# Mutations in an antibody Fv directed at a bacterial YCII-related domain-containing protein

Target, a bacterial YCII-related domain-containing protein: MILYSAYFKTVNKALDEEIRQAHLDYIYKLMDDGVIVAKGPFTDHSGGLIIYKASDFEEASGYVMQDPVCLHGSRTVEIKEWKSSLEV

Starting Fv, numbered sequentially along each chain: VH: DVQLQESGPSLVKPSQTLSLTCSVTGDSVSSGVWSWIRKFPGNRLEYMGYVLPFGNTYYNPSLKSRISITRDTSKNQYYLDLNSVTTEDTATYYCANYSGDYWGQGTLVTVSA VL: DIVLTQSPATLSVTPGNSVSLSCRASQSVKRVLHWYQQKSHESPRLLIKFASTLESGIPSRFSGSGSGTDFTLSINSVETEDFGMYFCQQSYRTLQTFGGGTKLEIK

Predicted starting complex, target first:
Amino acid sequence: MILYSAYFKTVNKALDEEIRQAHLDYIYKLMDDGVIVAKGPFTDHSGGLIIYKASDFEEASGYVMQDPVCLHGSRTVEIKEWKSSLEV
Amino acid sequence: DVQLQESGPSLVKPSQTLSLTCSVTGDSVSSGVWSWIRKFPGNRLEYMGYVLPFGNTYYNPSLKSRISITRDTSKNQYYLDLNSVTTEDTATYYCANYSGDYWGQGTLVTVSA
Amino acid sequence: DIVLTQSPATLSVTPGNSVSLSCRASQSVKRVLHWYQQKSHESPRLLIKFASTLESGIPSRFSGSGSGTDFTLSINSVETEDFGMYFCQQSYRTLQTFGGGTKLEIK
């Protein structure tokens, strides 16, 4: 199925720590809504990967860019449409 | 060095559409999050909404049926349209970046017959 | 909506004295609360972000503290240029809201 990957890179660690709980609250809300199907930090602590369910790139970009880490600029992000073997 | 400047009419009649432009220099409208905020007489501030990268928007629910925030990345501008205004929409309107580091000077818009 | 209640509404102070301004949120905003100054005929100026982080170029006599629902802006040894309005703002929720403001005026 078509999913959307967001590859986050932390660029301001101090700011990211200040807003970490707001970010987590947002992520868990989207997981509860069925929008986020997978998430996790990279083991090298450089950032993380989140996988979104959306009807198109515009909807997916809306979910990604409303994340506090994007709104406040503690991370950069790359969004890609992903033809996944997953069915969710 | 980022600068924002509001422009538009200072007087709008009731039931018309209030239309404002924010011109941005020193940063790209396409890569940031850009807001409209207004200040009513009596010093009450209201967050109206914002436009994200890729053109997505968020609107204050109290304005949702009347507000539109758009952008023109080739001119490096973003816009506020507020439909069906009343005298209660009289305010100083500000454009600002999302984090609040940069604000325009503000423009007073009076809604009067 | 998260309501931010600022107190007092007006604070009269003699220059050189210290003051504290209060902002109380109707529900927790964690540390995602910011303070602005607005002088007459000027746009708002960001002073403090994320409860306690001083914005670049803001004098060190300004400081912020608190988390959750109770926040304080402190001005140590008030100067004449400090008179004006002070607003708190939360951006923890998608709908951002402002407090009603505190007017700091000369006694």

All structures and binding effects described here are computed estimates that would need to be confirmed by experiment.

## CDR-H2 and the surrounding loops

Round 1 combines VH F54L, VH Y98H and VL F50L. This variant should bind the target less avidly than the parent sequence, here the starting Fv. In the parent, VH Phe54 in CDR-H2 rests against target Phe57, Ser61 and Met65, and VH Tyr98 in CDR-H3 lies on target Leu71. VL Phe50 in CDR-L2 covers target Leu15, Ile19 and His72.

The variant cannot be placed on the target with confidence, so its contacts are unknown. Replacing these aromatic side chains with smaller ones plausibly removes too much nonpolar surface, but no single mutation can be blamed.

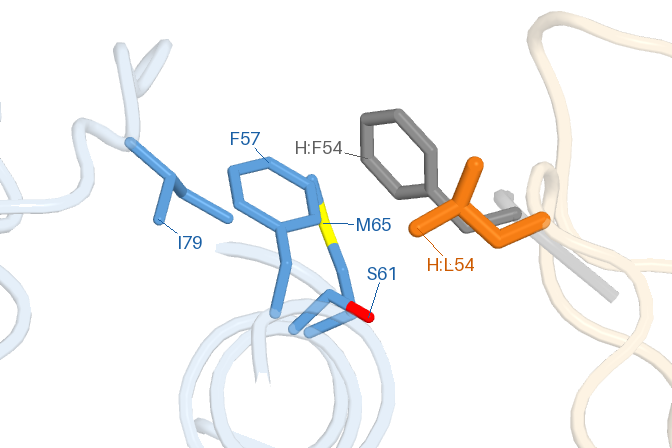
VH F54L near target Phe57, Ser61, Met65 and Ile79, with the variant laid onto the parent's pose, the old side chain in gray, the new one in orange and target residues in blue. Each close-up shows one of several predicted models, with close polar atoms joined by dashes; the text goes by what most predictions agree on, which may be fewer bonds.

Round 2 introduces VH L52V, VL R31H and VL V32Q, and the resulting Fv is predicted to bind more loosely. In the parent, VH Leu52 contacts target Met65. In CDR-L1, VL Arg31 forms a salt bridge with target Glu18, while VL Val32 only grazes target Ala22 and His72.

Again no reliable pose emerges. Histidine is shorter than arginine and mostly uncharged at neutral pH, so it would be a poor partner for the glutamate. The shorter valine in VH and the polar glutamine in VL could also contribute. The starting Fv remains the parent.

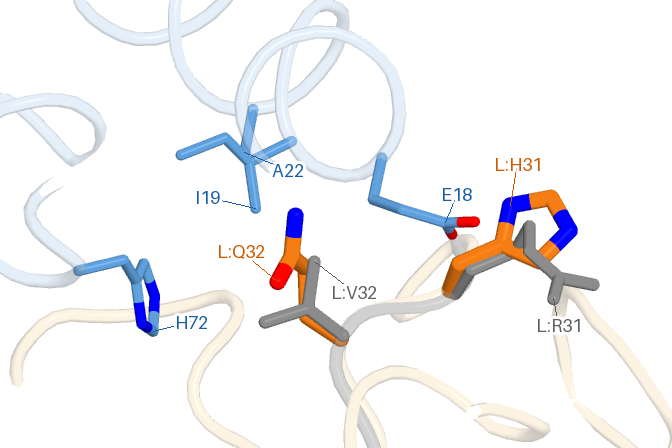
VL R31H and V32Q near target Glu18, Ile19, Ala22 and His72, with the variant laid onto the parent's pose.

Round 3 changes consecutive CDR-H2 residues with VH L52Q, P53Q and F54L, which together are expected to improve binding. All three positions touch target Met65 before and after. VH Gln52 adds a hydrogen bond to that residue's backbone, which leucine's side chain cannot make. VH Leu54 gives up the phenylalanine's contacts with target Phe57 and Ser61. Elsewhere, VH Tyr98 reaches target His72 and VL Thr94 meets target Gln66.

Glutamine may suit this site because its methylene groups can lie against methionine while its amide remains available for polar contacts, though the gain belongs to the whole set. VH F54L was also part of round 1, so it appears tolerable in at least this context. All three mutations are carried forward.

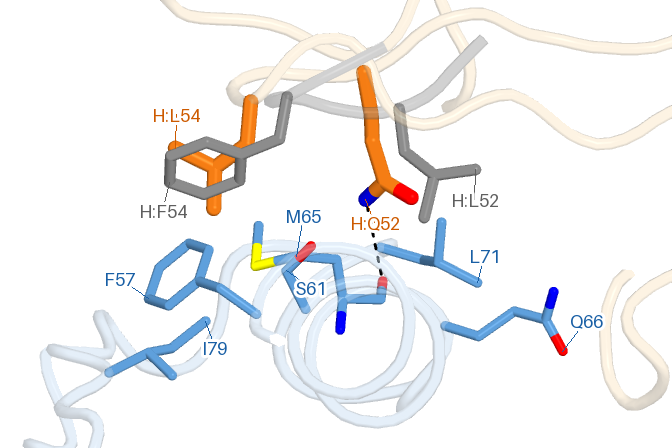
VH F54L and L52Q with target Phe57, Ser61, Met65, Gln66, Leu71 and Ile79.

Round 4 pairs VH S30A with VH Y58G, and the predicted effect on binding is a gain. VH position 30, in CDR-H1, has no persistent target contact as either serine or alanine. VH Tyr58 in CDR-H2 only brushes target Gln66, and the glycine makes no lasting contact. The pose shifts, and VL Phe50 loses touch with target His72.

These contacts do not explain the improvement. Removing a bulky ring at the margin may let the Fv settle differently, but neither mutation is tested alone. Both join the parent sequence.

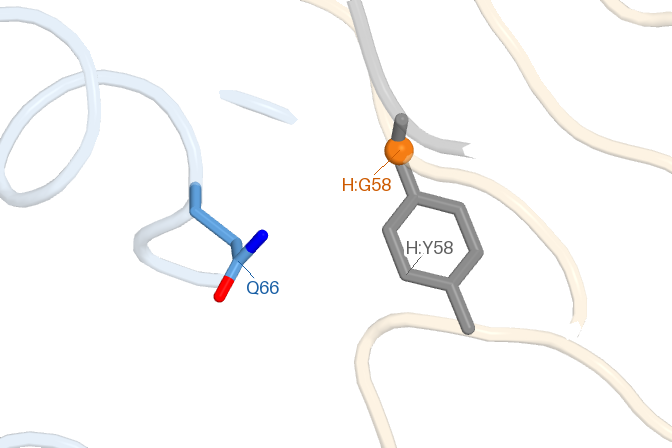
VH Y58G and target Gln66.

## CDR-L3, CDR-H1 and CDR-L1

Round 5 tests VL Y92V. By the model's reckoning, this variant is about as good a binder as the parent sequence. VL Tyr92 in CDR-L3 lies along target Gln21, Ala22 and Asp25 on a helix, and forms a hydrogen bond with Asp25. Valine has neither the reach nor the hydroxyl for this, and is found against target Glu59 and Tyr63.

The rest of VL also finds new partners: VL Phe50 contacts target Lys29, VL Thr53 hydrogen-bonds to that lysine, and VL Thr94 meets target Ser61. The similar outcome therefore seems to reflect a different placement with compensating contacts, and says little about whether the tyrosine is dispensable in the parent's pose. The mutation is not kept.

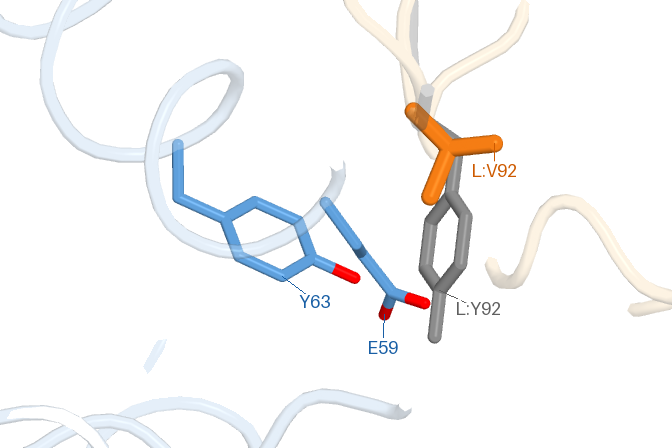
VL Y92V with target Glu59 and Tyr63, with the parent laid onto the variant's pose.

In round 6, VH V33L sharply lowers predicted binding. VH Val33 in CDR-H1 sits against target Leu71, which VH Tyr50 and VH Tyr98 also contact. With leucine in its place, the model finds no dependable pose.

Because this is a lone mutation, the loss can be assigned to it. Both residues are hydrophobic, so shape is the likely cause: the longer, differently branched leucine may not fit a space that compact valine already fills. The valine stays.

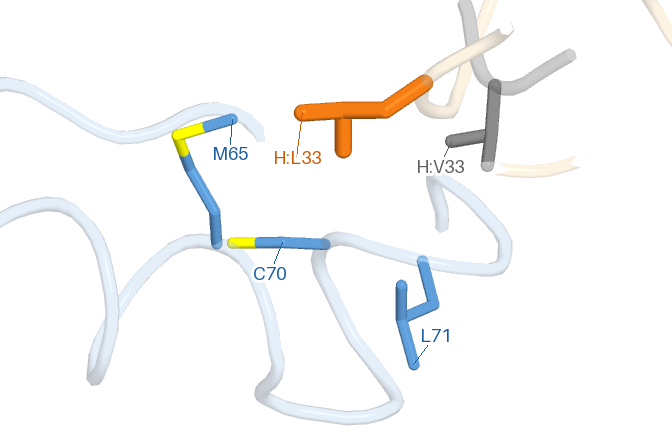
VH V33L with target Met65, Cys70 and Leu71.

Round 7 introduces VL K30S, and this Fv should bind the target far more avidly than the parent sequence. VL Lys30 in CDR-L1 leans on target Gln21. The serine makes only glancing contact with target Glu18 and Gln21, and the pose shifts.

No new bond accounts for so large a gain. The lysine has no salt bridge in the parent, so one possibility is that a long, charged side chain costs more to confine and desolvate here than its packing repays. A small polar residue might let the loop sit more comfortably against the helix. VL K30S is carried forward.

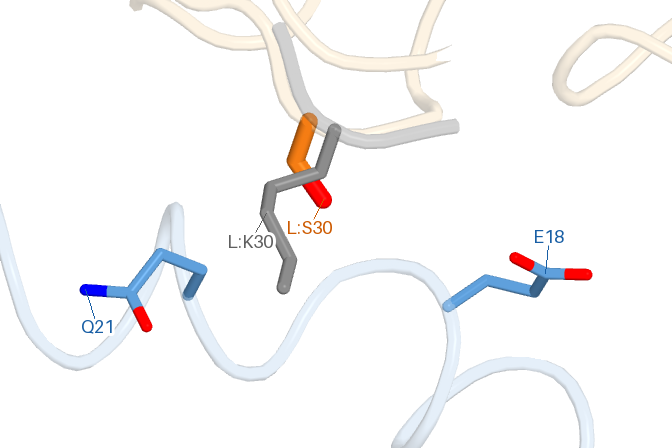
VL K30S with target Glu18 and Gln21.

Round 8 makes the mutation VL T94A, giving an Fv predicted to bind more tightly. VL Thr94 in CDR-L3 hydrogen-bonds to the backbone of target Gln66 and presses against target Leu71. Alanine loses the hydrogen bond and scarcely reaches either residue.

The lost contacts cannot themselves explain the gain. Threonine's branched side chain may crowd this spot, or its hydrogen bond may not repay the cost of taking a hydroxyl out of water. The alanine enters the parent sequence.

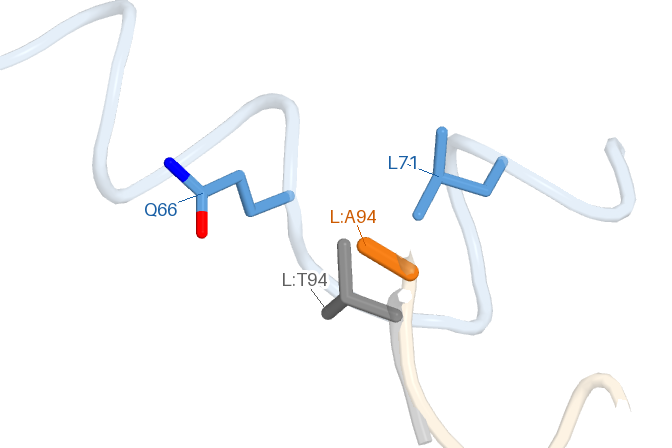
VL T94A with target Gln66 and Leu71.

In round 9, VL S91D is expected to weaken binding. VL Ser91 in CDR-L3 hydrogen-bonds to target His72 through its backbone. The aspartate preserves that bond and adds side-chain packing against the histidine, but forms no salt bridge.

A likely explanation is that a carboxylate becomes partly buried without a compensating charge, at a cost the extra packing cannot cover. The serine is retained.

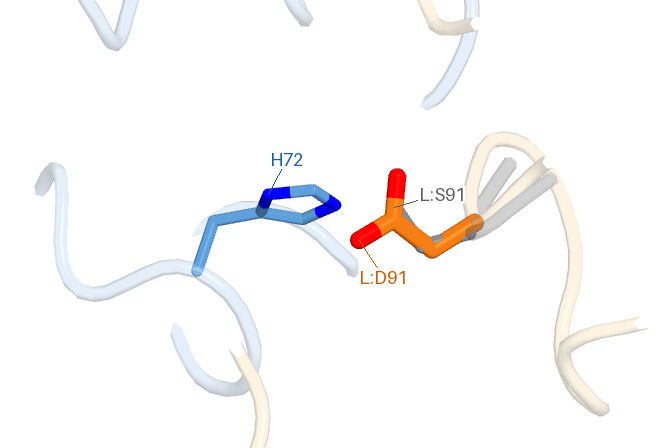
VL S91D and target His72.

## The Met65 face and its light-chain flank

Round 10 combines VH Q52F with VL Y92Q, and the computed verdict on binding is a loss. VH Phe52 cannot make the glutamine's hydrogen bond to the backbone of target Met65, although it contacts target Met65, Cys70 and Val77. VL Gln92 leaves the tyrosine's site at target Ala22 and Asp25 for target Glu59 and Tyr63, hydrogen-bonding to the latter.

The Fv adopts a different pose. Position 92 of VL moves to the same patch as in round 5, suggesting that a large aromatic residue there helps set the orientation. The weaker prediction cannot be divided between the mutations, and neither is kept.

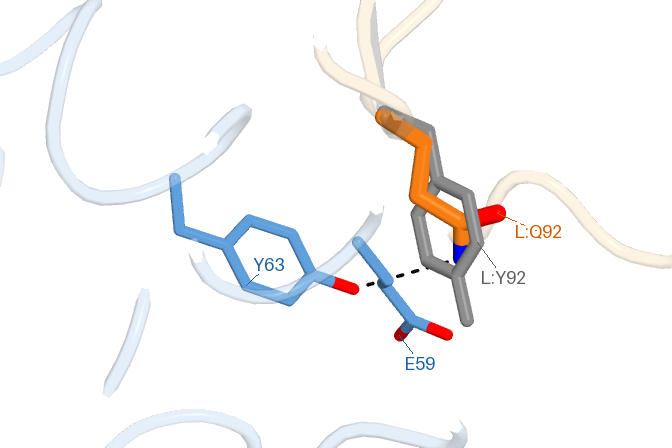
VL Y92Q with target Glu59 and Tyr63, with the parent laid onto the variant's pose.

Round 11 pairs VH N56K with VL Y92W. In the model's estimate, this variant is a weaker binder than the parent sequence. VH Asn56 in CDR-H2 hydrogen-bonds to target Ser61 and touches target Met65. The lysine keeps both interactions and adds a salt bridge and a backbone hydrogen bond with target Glu58. VL Trp92 stays on target Gln21, Ala22 and Asp25 but lacks the tyrosine's hydrogen bond to Asp25.

Elsewhere, VL Arg93 comes close to the like-charged target Lys29, and VL Val32 parts from target Ile19. These VL changes may outweigh the new salt bridge, which could be worth little if exposed to solvent. The parent is unchanged.

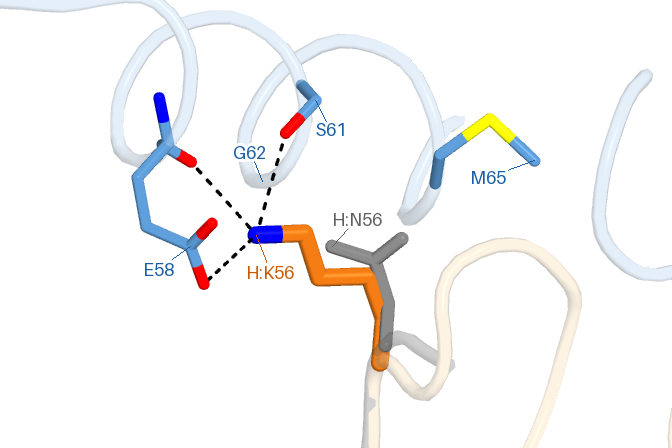
VH N56K with target Glu58, Ser61, Gly62 and Met65.

In round 12, VH Y50N keeps predicted binding roughly steady. VH Tyr50 in CDR-H2 rests on target Leu71, which the shorter asparagine hardly reaches. VH Gln52 now contacts that leucine and gives up its hydrogen bond to the backbone of target Met65.

The neighboring side chain seems to cover for the missing ring, which would make VH position 50 more forgiving than VH position 33. The mutation is not adopted.

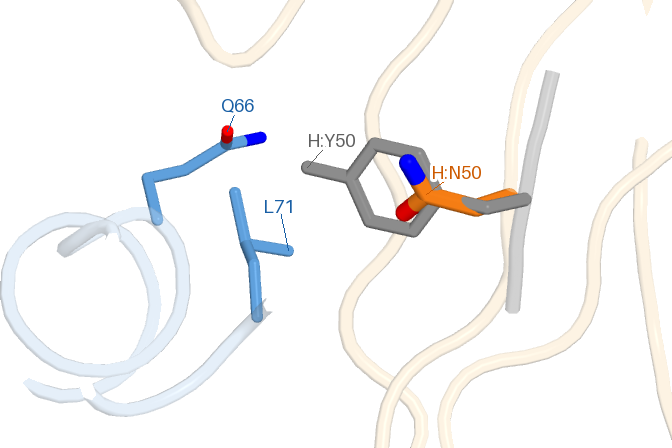
VH Y50N with target Gln66 and Leu71.

Round 13 introduces VH N56F and VL R31L. The variant should bind less avidly than the parent sequence. VH Phe56 spreads over target Glu58, Ser61 and Gly62 but cannot reproduce the asparagine's hydrogen bond to Ser61. VL Leu31 makes only faint contact with target Glu18, where the arginine formed a salt bridge. VH Gln52 also loses its bond to the target backbone.

Both mutations put hydrophobic side chains against polar partners, a plausible reason for the loss, although their effects are not separated. Neither is carried forward.

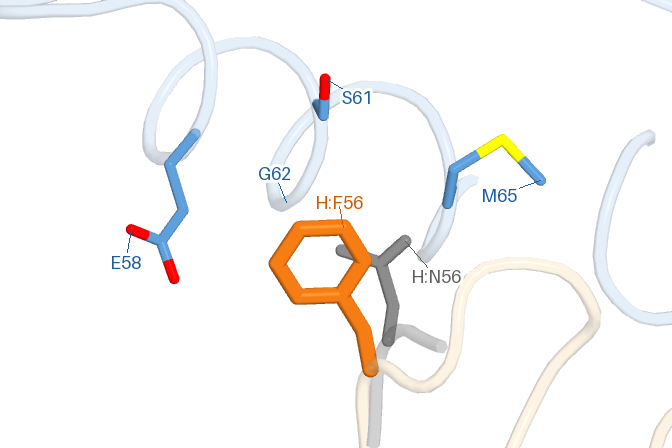
VH N56F with target Glu58, Ser61, Gly62 and Met65.

Round 14 restores the starting residue with VH Q52L, and this Fv is predicted to bind much like the parent sequence. The leucine loses the hydrogen bond to the backbone of target Met65 but lies against target Met65 and Gln66. VH Tyr50 turns from target Leu71 to pack against and hydrogen-bond with target Gln66, while VH Asn56 moves from target Met65 to Gly62.

The glutamine's hydrogen bond thus appears replaceable in this background, a further reason not to credit it alone for round 3. The parent keeps VH Gln52.

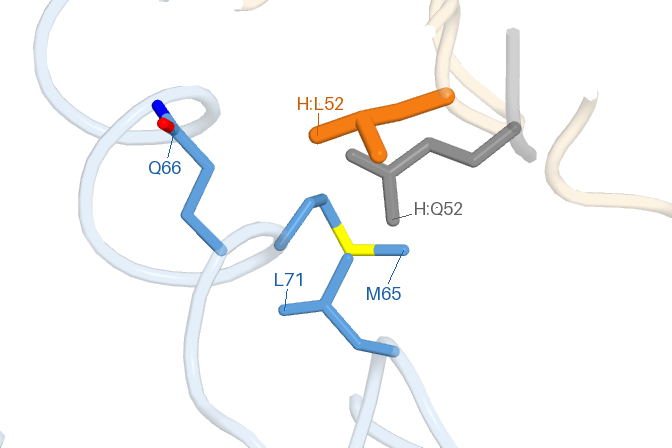
VH Q52L with target Met65, Gln66 and Leu71.

Round 15 combines VH L54V, VH Y98S and VL V32L, which are expected to weaken binding greatly. VH position 54 leaves target Met65 for Thr76. VH Ser98 hydrogen-bonds to the backbone of target Leu71 but gives up the tyrosine's packing on Leu71 and His72. VL Leu32 touches target Ile19, as the valine does.

The pose shifts, with VH Gln52 bonding to the backbone of target Cys70 and VL Arg93 meeting target Tyr26. Reduced cover over target Met65 and Leu71 is a reasonable explanation, but none of these mutations is isolated. All are discarded.

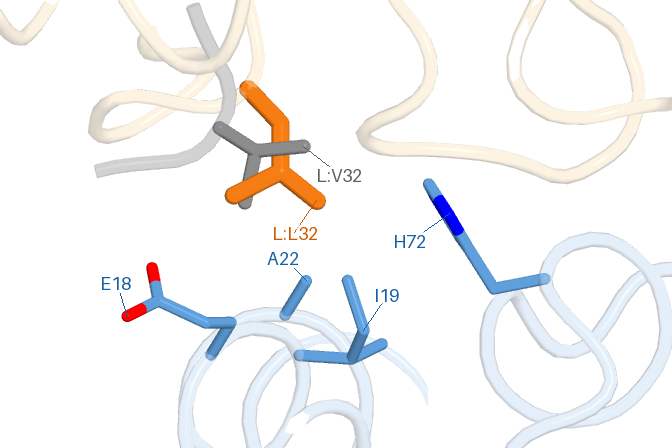
VL V32L with target Glu18, Ile19, Ala22 and His72.

## The interface as a whole

The best design is the one reached in round 8, carrying VH S30A, L52Q, P53Q, F54L and Y58G together with VL K30S and T94A. It is predicted to bind far better than the starting Fv, and its interface is modelled with confidence.

Its sequence is: VH: DVQLQESGPSLVKPSQTLSLTCSVTGDSVASGVWSWIRKFPGNRLEYMGYVQQLGNTGYNPSLKSRISITRDTSKNQYYLDLNSVTTEDTATYYCANYSGDYWGQGTLVTVSA VL: DIVLTQSPATLSVTPGNSVSLSCRASQSVSRVLHWYQQKSHESPRLLIKFASTLESGIPSRFSGSGSGTDFTLSINSVETEDFGMYFCQQSYRALQTFGGGTKLEIK

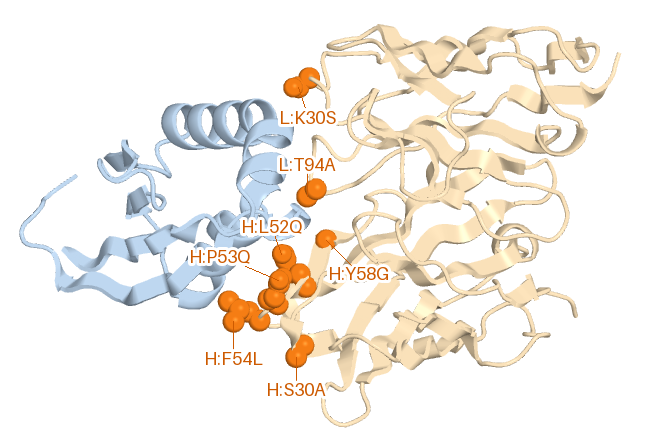
The whole final complex, with the target in pale blue, the binder in pale orange and side chains that differ from the start as orange spheres.

The predictions favor a binder that covers target Met65 and Leu71 on a mostly helical surface. Around Leu71 they favor compact valine at VH 33 and tyrosine at VH 98, which also covers target His72, although the tyrosine is only replaced in combinations. VH 50 accepts tyrosine or asparagine. Met65 is met by glutamine or leucine at VH 52, glutamine at VH 53 and leucine at VH 54, with VH Asn56 hydrogen-bonding to target Ser61 nearby.

On the stretch from target Leu15 to Asp25, the favored design combines nonpolar packing with matched polar groups. VL Phe50 covers Leu15, Glu18 and Ile19, and VL Val32 also meets Ile19. VL Arg31 pairs with Glu18, and VL Tyr92 lies on Ala22 while hydrogen-bonding to Asp25. Support for these residues comes mostly from contacts and combined mutations.

The clearest single-mutation gains in predicted binding come from small side chains: serine at VL 30, which rests on target Gln21 in the final model, and alanine at VL 94. The predictions argue against leucine at VH 33 and aspartate at VL 91 and, less directly, against removing the VL Arg31 charge or several aromatic rings at once. They favor a comfortable fit over added contacts, since a new hydrogen bond or salt bridge here does not reliably bring stronger computed binding.